The target is 2-amino-4-hydroxy-6-hydroxymethyldihydropteridine diphosphokinase, a folate biosynthesis enzyme from Actinomycetes. The site spans helices, a strand and several loops, mixing charged side chains with nonpolar patches.

Target sequence: MRAVISAGSNMEDSRAHLASVRAHFADVLVAASSLYATAPWGKTDQPDFLNQSLLIDAPLSPSQLLHQCQALEAAANRVRIERWGPRTLDVDIVDIEGFTSDDPVLTVPHPRAHLRAFVLAPWLELDPDATLGGERVADLLAGLDAEEREGVRRLED

The binder is a 63-residue minibinder that meets this site with two helices.

Starting sequence, the first working design: DEEIEFVREALRTVKTALNILYDMEPKSPEEAEAQQEIISALRNIKWALRIELIRLLREAARR

Computed backbone of the complex, before any changes:
């Protein structure tokens, strides 16, 4: 099963948390995007929100993939660093090739991915021909308002 | 900024609830299904709060 995963974190060790998601899927990883930072890019006293998308090809059911995503979130949430506020790691299923679901527990494609540059821009890096719900990801990204479309920055490293 | 702090507190609350649910062991398939429905709803709320936090942080950075 080919799937697109979006991982996001807003913690001081965000790079390490995103690396742990890649490590979990290492044996089935087709490609990983660059890291992307969402505005305001260090203009506040909060760590930047970072995203990375993964393309995987795994012998998993959609439900099994969801449970793995939830387990990754649970593990990250158990790490306590009192000085930095609430820790977040989000691991979301964006799309599964050849599978759709309106089940509220497991909605595929992700019902809000088309609204977020931090999902669409990394995905477009992985696959310039990607489609979401029959629309090209490039067109979805271009159709976002300017603040959203321009609100992500690809990072080197 | 009081709005930023309200959203952070809401995120903290949602994360705490998710951690409790992730640690629960359902006793039946029906309990497992109900648990996943609650987890899904909380993850949707978390998504919305994250988007709101980003918006508020962008506003704060412009001031």
């Amino acid at each position: 099963m080919r799937a697109v995963i979006s991982a996001g974190s807003n913690m001081e060790d965000s790079r390490a948390h995103l690396a742990s998601v890649r490590a979990h899927f290492a044996d089935v990883l087709v490609a990983a995007s660059s890291l992307y930072a969402t505005a305001p890019w260090g203009k506040t006293d909060q760590p930047d929100f970072l995203n990375q998308s993964l393309l995987i090809d795994a012998p998993l059911s959609p439900s099994q993939l969801l449970h793995q995503c939830q387990a990754l979130e649970a593990a990250a949430n158990r790490v306590r660093i009192e000085r930095w506020g609430p820790r977040t790691l989000d691991v979301d299923i964006v799309d599964i090739e050849g599978f759709t679901s309106d089940d509220p527990v497991l909605t595929v494609p992700h019902p809000r991915a088309h609204l977020r540059a931090f999902v669409l821009a990394p995905w477009l890096e992985l696959d310039p021909d990607a489609t979401l719900g029959g629309e090209r990801v490039a067109d979805l990204l271009a159709g976002l308002d300017a603040e959203e479309r321009e609100g992500v920055r690809r990072l080197e490293d | 900024d009081e709005e930023i702090e309200f959203v952070r507190e809401a995120l903290r609350t949602v994360k705490t609830a998710l951690n409790i649910l992730y640690d629960m062991e359902p006793k039946s398939p029906e309990e497992a299904e109900a648990q996943q429905e609650i987890i899904s709803a909380l993850r949707n709320i978390k998504w919305a709060l994250r988007i709101e936090l980003i918006r508020l942080l962008r506003e704060a950075a412009r001031r």

Every structure and effect described here comes from computer prediction of the interface, not from measurement.

## Round 1

What does p.Ser40Leu + p.Trp47Ile do?

Result: The pair is predicted to be severely damaging. Binder Ser40 normally hydrogen-bonds to the target's Pro104 backbone, while Trp47 rests against target Asp92, His110, Arg112, Arg116 and Phe118. The variant cannot be placed reliably. Isoleucine probably cannot replace the broad ring, though either edit could be responsible.

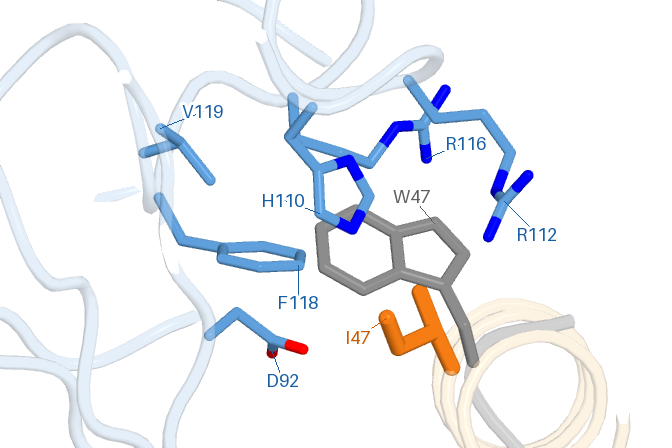
Overlaid on the earlier pose, p.Trp47Ile is shown near target His110, Arg112 and Phe118, with the old side chain gray, the new orange and target residues blue. These views use one predicted model apiece and draw its polar contacts as dashes; the text follows the consensus of the predictions, so the two can differ.

## Round 2

How does p.Lys46Glu + p.Ala61Ser fare?

Result: It underperforms badly in silico, with no dependable pose. In the working design, Lys46 forms salt bridges with target Glu73 and Asp90, and Ala61 touches target Pro40 and Lys43. Repulsion between acids is plausible, but neither edit is tested alone.

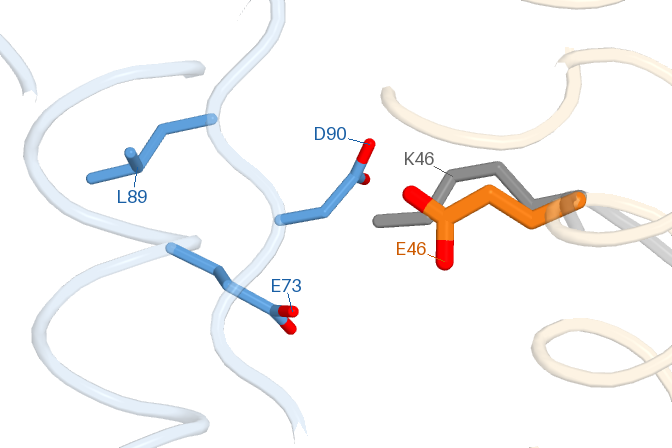
The p.Lys46Glu edit beside target Glu73 and Asp90.

## Round 3

Does p.Arg12Lys make a difference?

Result: It is predicted to be tolerated, without gain, and is not kept. The binder's arginine lies against target Pro86, whereas lysine finds no lasting partner, suggesting that this contact is dispensable.

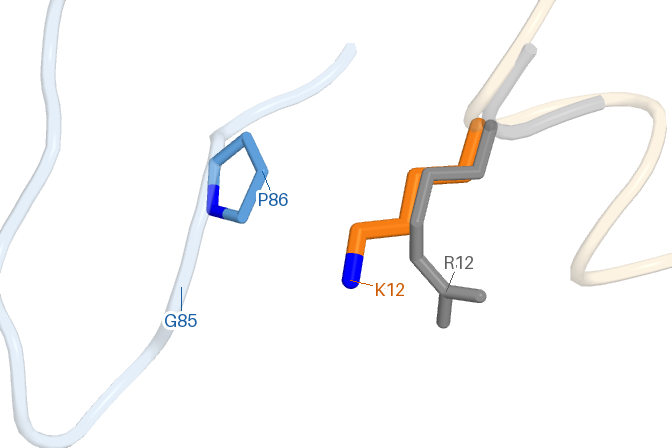
The p.Arg12Lys edit near target Gly85 and Pro86.

## Round 4

What follows from p.Ser40Arg?

Result: It is expected to hurt greatly. Arginine touches target Pro104 but gives up serine's backbone hydrogen bond there and its contact with target Val105. Binder Gln36 loses its bond to target Gln70, although binder Lys15 gains a salt bridge to target Asp90. Position 40 may lack room for a long side chain.

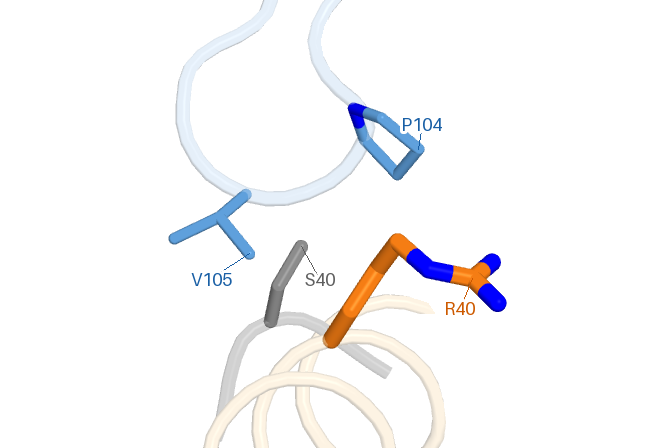
The p.Ser40Arg edit with target Pro104 and Val105.

## Round 5

What about p.Asp23Glu?

Result: Performance in silico is essentially unchanged, so Asp23 stays. Either acid forms a salt bridge with target Arg78, whose flexible side chain presumably accommodates both lengths.

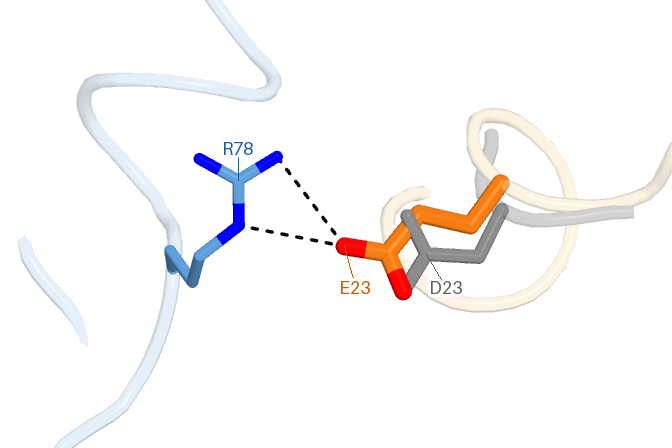
The p.Asp23Glu edit beside target Arg78.

## Round 6

How does p.Lys15Tyr + p.Asn44Arg compare?

Result: It underperforms heavily in silico. Beforehand, binder Lys15 touches target Asn77 and hydrogen-bonds to the target's Arg87 backbone, while binder Asn44 bonds to target Arg112. Afterward, no trustworthy arrangement emerges. Losing lysine's bond or bringing two arginines together could contribute.

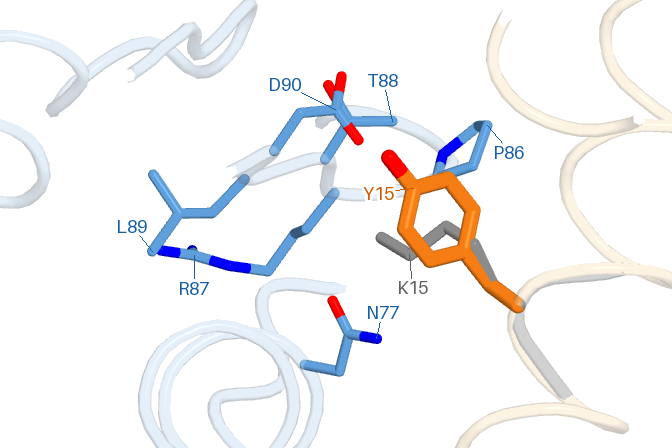
The p.Lys15Tyr edit, overlaid on the earlier pose, near target Asn77 and Arg87.

## Round 7

And p.Lys15Tyr + p.Gln36Phe?

Result: This pair is predicted to be highly damaging, leaving the binder's placement uncertain. It replaces side chains that hydrogen-bond to the target's Arg87 backbone and Gln70. Binder Tyr15, shared with the previous round, is a suspect but is not isolated.

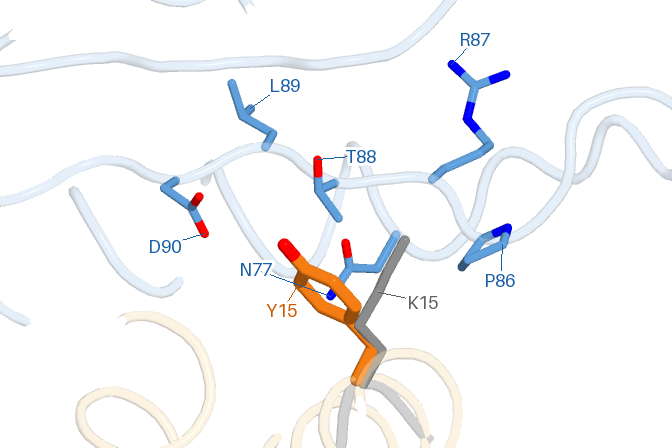
Target Asn77, Arg87 and Asp90 around p.Lys15Tyr, overlaid on the earlier pose.

## Round 8

What happens with p.Gln36Phe + p.Ala41Leu?

Result: The pair is predicted to be advantageous and enters the working design. Where glutamine hydrogen-bonds to target Gln70, phenylalanine nestles against target Leu66, His67, Gln70 and Val105. Leucine reaches target Pro104, where alanine has no stable contact. Burying more nonpolar surface probably helps, though the credit cannot be divided.

The pose also shifts. Binder Ile39 and Ser40 engage target Gln70, binder Asn44 switches from target Arg112 to the Pro104 backbone, and binder Arg8 and Arg12 lose their contacts.

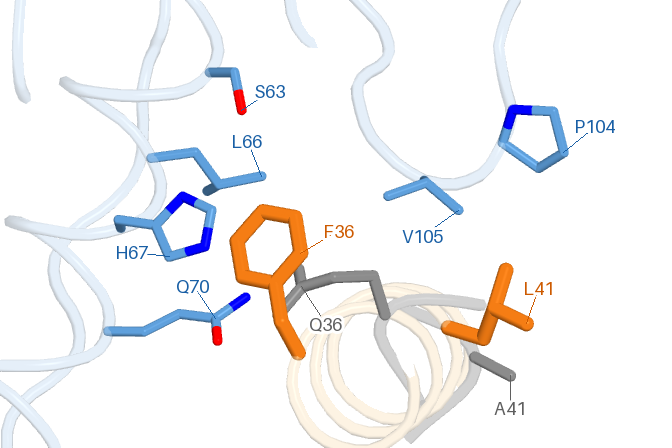
The p.Gln36Phe + p.Ala41Leu edits among target Leu66, His67, Gln70, Pro104 and Val105.

## Round 9

What is the effect of p.Arg8Glu?

Result: The edit is expected to hurt severely. Neither side chain touches the target consistently, so contacts do not explain the drop. Reversing the charge might disturb longer-range electrostatics.

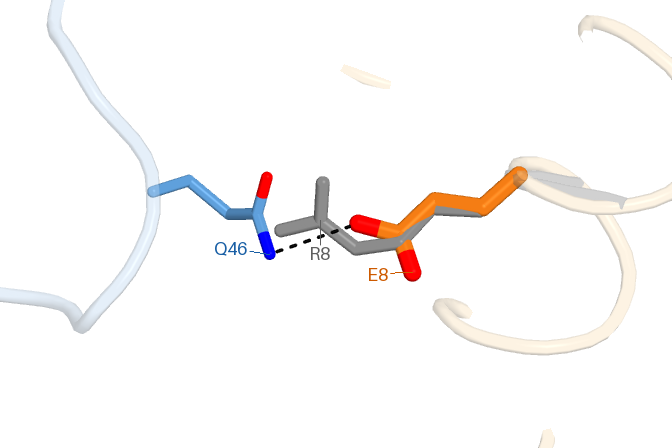
The p.Arg8Glu edit near target Gln46, with the old binder overlaid on the new pose.

## Round 10

Where does p.Ser40Phe + p.Ala48Asp lead?

Result: It underperforms sharply in silico and yields no reliable pose. Binder Ser40 otherwise hydrogen-bonds to target Gln70 and the Val105 backbone, while Ala48 only grazes target Arg112. Phenylalanine cannot make serine's side-chain bonds and may crowd the loop, though aspartate could also contribute.

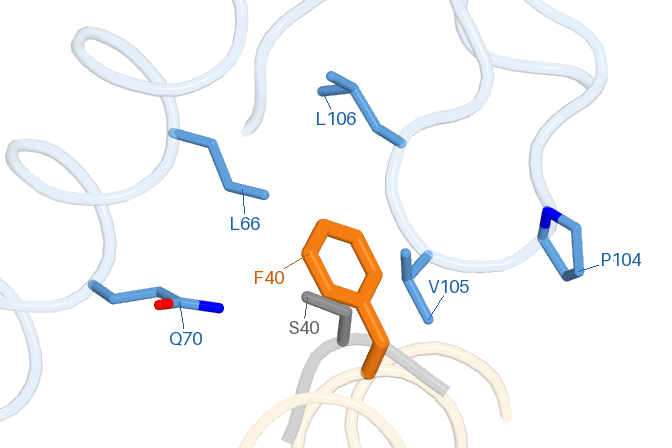
The p.Ser40Phe edit among target Gln70, Pro104 and Val105.

## Round 11

How does p.Ser40Asp + p.Arg58Tyr perform?

Result: The combination is predicted to be very damaging, with no convincing placement. It removes the same serine, plus an arginine that contacts target Trp41 and Glu147 and pairs with target Glu148. Either loss could matter.

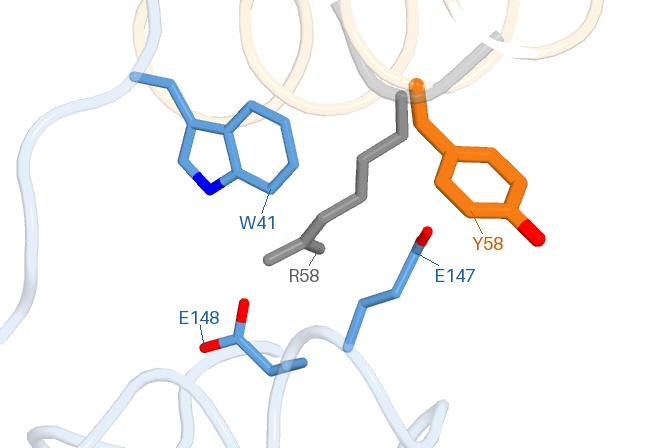
The p.Arg58Tyr edit, overlaid on the earlier pose, near target Trp41, Glu147 and Glu148.

## Round 12

Does p.Gln35Arg change anything?

Result: It is expected to help and is carried forward. Glutamine has no regular partner, and arginine sits near the similarly charged target Arg78, which does not explain the gain. Binder Phe36 adds a backbone hydrogen bond to target Gln70, so the benefit may be indirect.

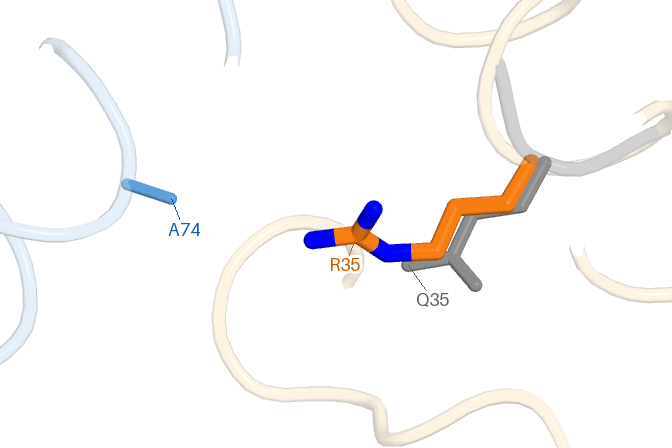
The p.Gln35Arg edit near target Ala74.

## Round 13

What does p.Glu37Asp + p.Leu57Phe bring?

Result: In silico, it underperforms by a wide margin. Binder residue 37 still touches target Val105, while residue 57 trades target Trp41 for Pro40, Thr44 and Gln46. Contacts appear elsewhere, but binder Phe36 loses its backbone bond and Ile51 leaves target Leu115. These mixed changes offer no clear cause.

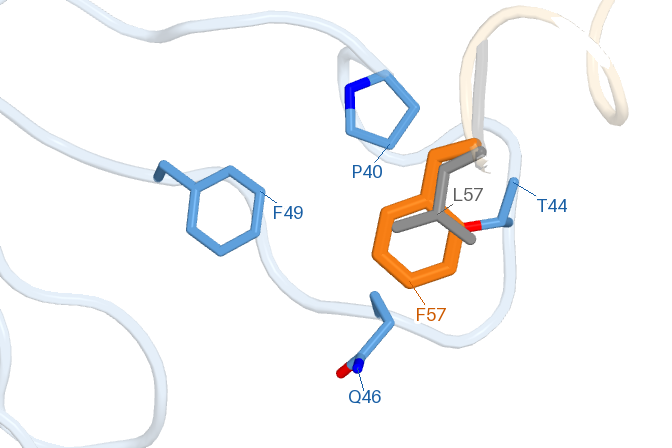
The p.Leu57Phe edit near target Pro40, Thr44 and Gln46, with the old binder overlaid on the new pose.

## Round 14

How about p.Ile51Tyr?

Result: It is predicted to be tolerated, with no advantage, and is not adopted. Both side chains lie against target Leu115 and Arg116, suggesting room for a ring, although binder Tyr22 and Trp47 lose contact with target Gln70 and Arg116, respectively.

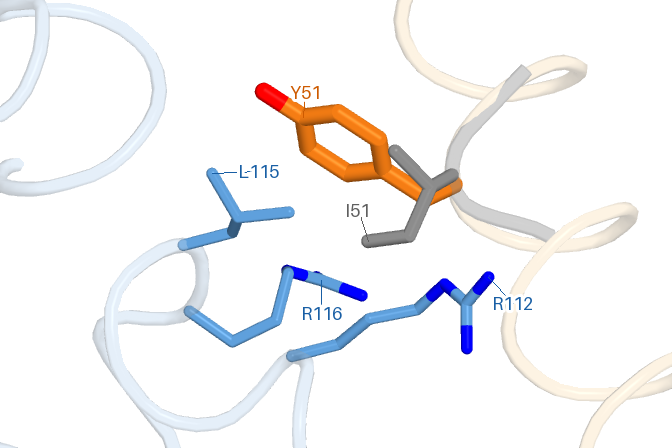
The p.Ile51Tyr edit beside target Arg112, Leu115 and Arg116.

## Round 15

What comes of p.Asp23His + p.Arg35Phe?

Result: Together they are expected to hurt substantially. Histidine replaces aspartate's hydrogen bond to target Asn77 with packing against Asn77, Arg78 and Ile81. Phenylalanine, unlike the arginine near target Arg78, has no steady target neighbor, and binder Asn19 leaves target Asn77. The lost bond or an exposed ring may be costly.

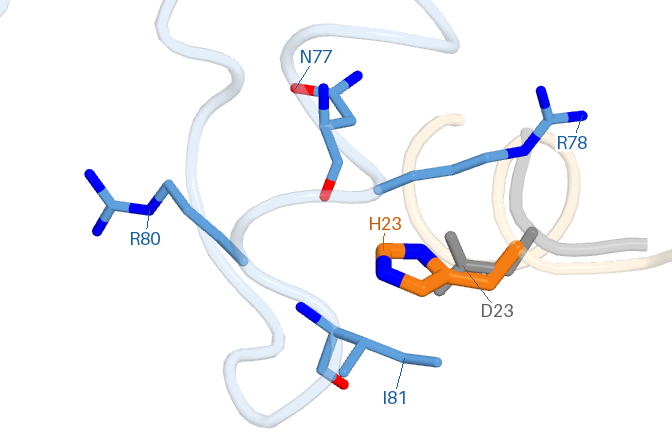
The p.Asp23His edit among target Asn77, Arg78 and Ile81.

## Round 16

Does p.Glu37Lys + p.Arg62Met matter?

Result: The pair is predicted to be neutral and is set aside. Lysine keeps glutamate's contact with target Val105, probably through its hydrocarbon stem. Methionine drops arginine's salt bridge to target Glu147, which appears nonessential here.

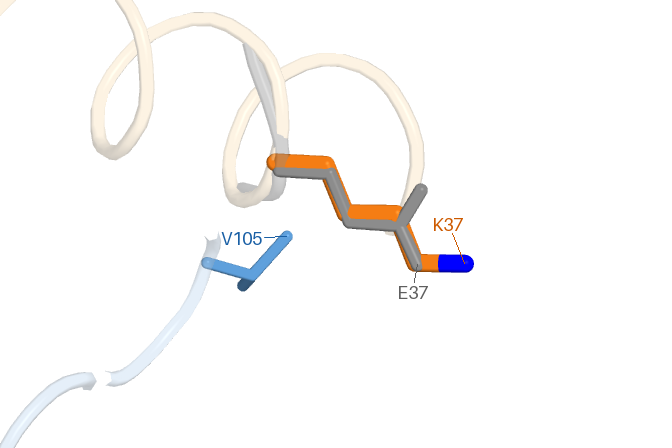
The p.Glu37Lys edit beside target Val105.

## Round 17

How does p.Arg43Lys + p.Leu57Tyr fare?

Result: It outperforms the working design in silico and replaces it. Lysine retains the salt bridges to target Glu73 and Asp92 and packs against Glu73, but lacks arginine's bond to the target's Val91 backbone. Tyrosine, like leucine, meets target Trp41, perhaps benefiting from aromatic packing. Binder Leu41 gains target Val105, while binder Asn19, Tyr22 and Ser40 shed contacts. Neither edit can be credited alone.

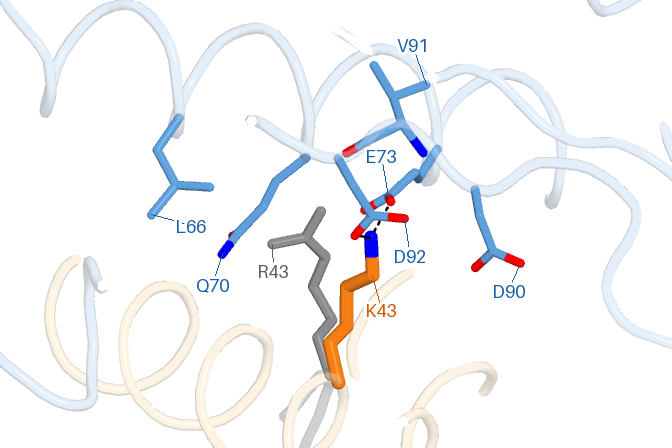
The p.Arg43Lys edit among target Glu73, Val91 and Asp92.

## What the target favors

The best design carries p.Gln35Arg + p.Gln36Phe + p.Ala41Leu + p.Arg43Lys + p.Leu57Tyr and far outperforms the start in silico, with a confidently predicted interface.

Final sequence: DEEIEFVREALRTVKTALNILYDMEPKSPEEAEARFEIISLLKNIKWALRIELIRLYREAARR

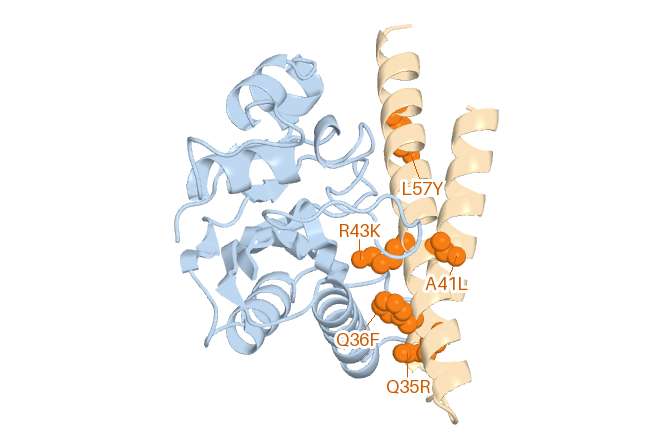
The whole final complex, with the target pale blue, the binder pale orange and changed side chains as orange spheres.

The predictions favor an interface carried mainly by the binder's second helix. Positive side chains at 43, 46 and 50 meet the target's acidic Glu73, Asp90 and Asp92, and tryptophan at 47 covers the patch around target His110 and Phe118. Nonpolar bulk at 36 and 41 suits target Leu66, Pro104 and Val105, with a small hydrogen-bonding serine between them at 40. Farther along, binder Tyr57 meets target Trp41, and binder Arg58 pairs with target Glu148. Arginine is also favored at 35, for unclear reasons, and at 8, which ultimately pairs with target Asp45.

Binder positions 12, 23, 37, 51 and 62 accept certain replacements. The predictions argue against enlarging Ser40 or making position 8 acidic and, less certainly because the edits come in pairs, against an acid at 46, tyrosine at 15 or losing the ring at 47.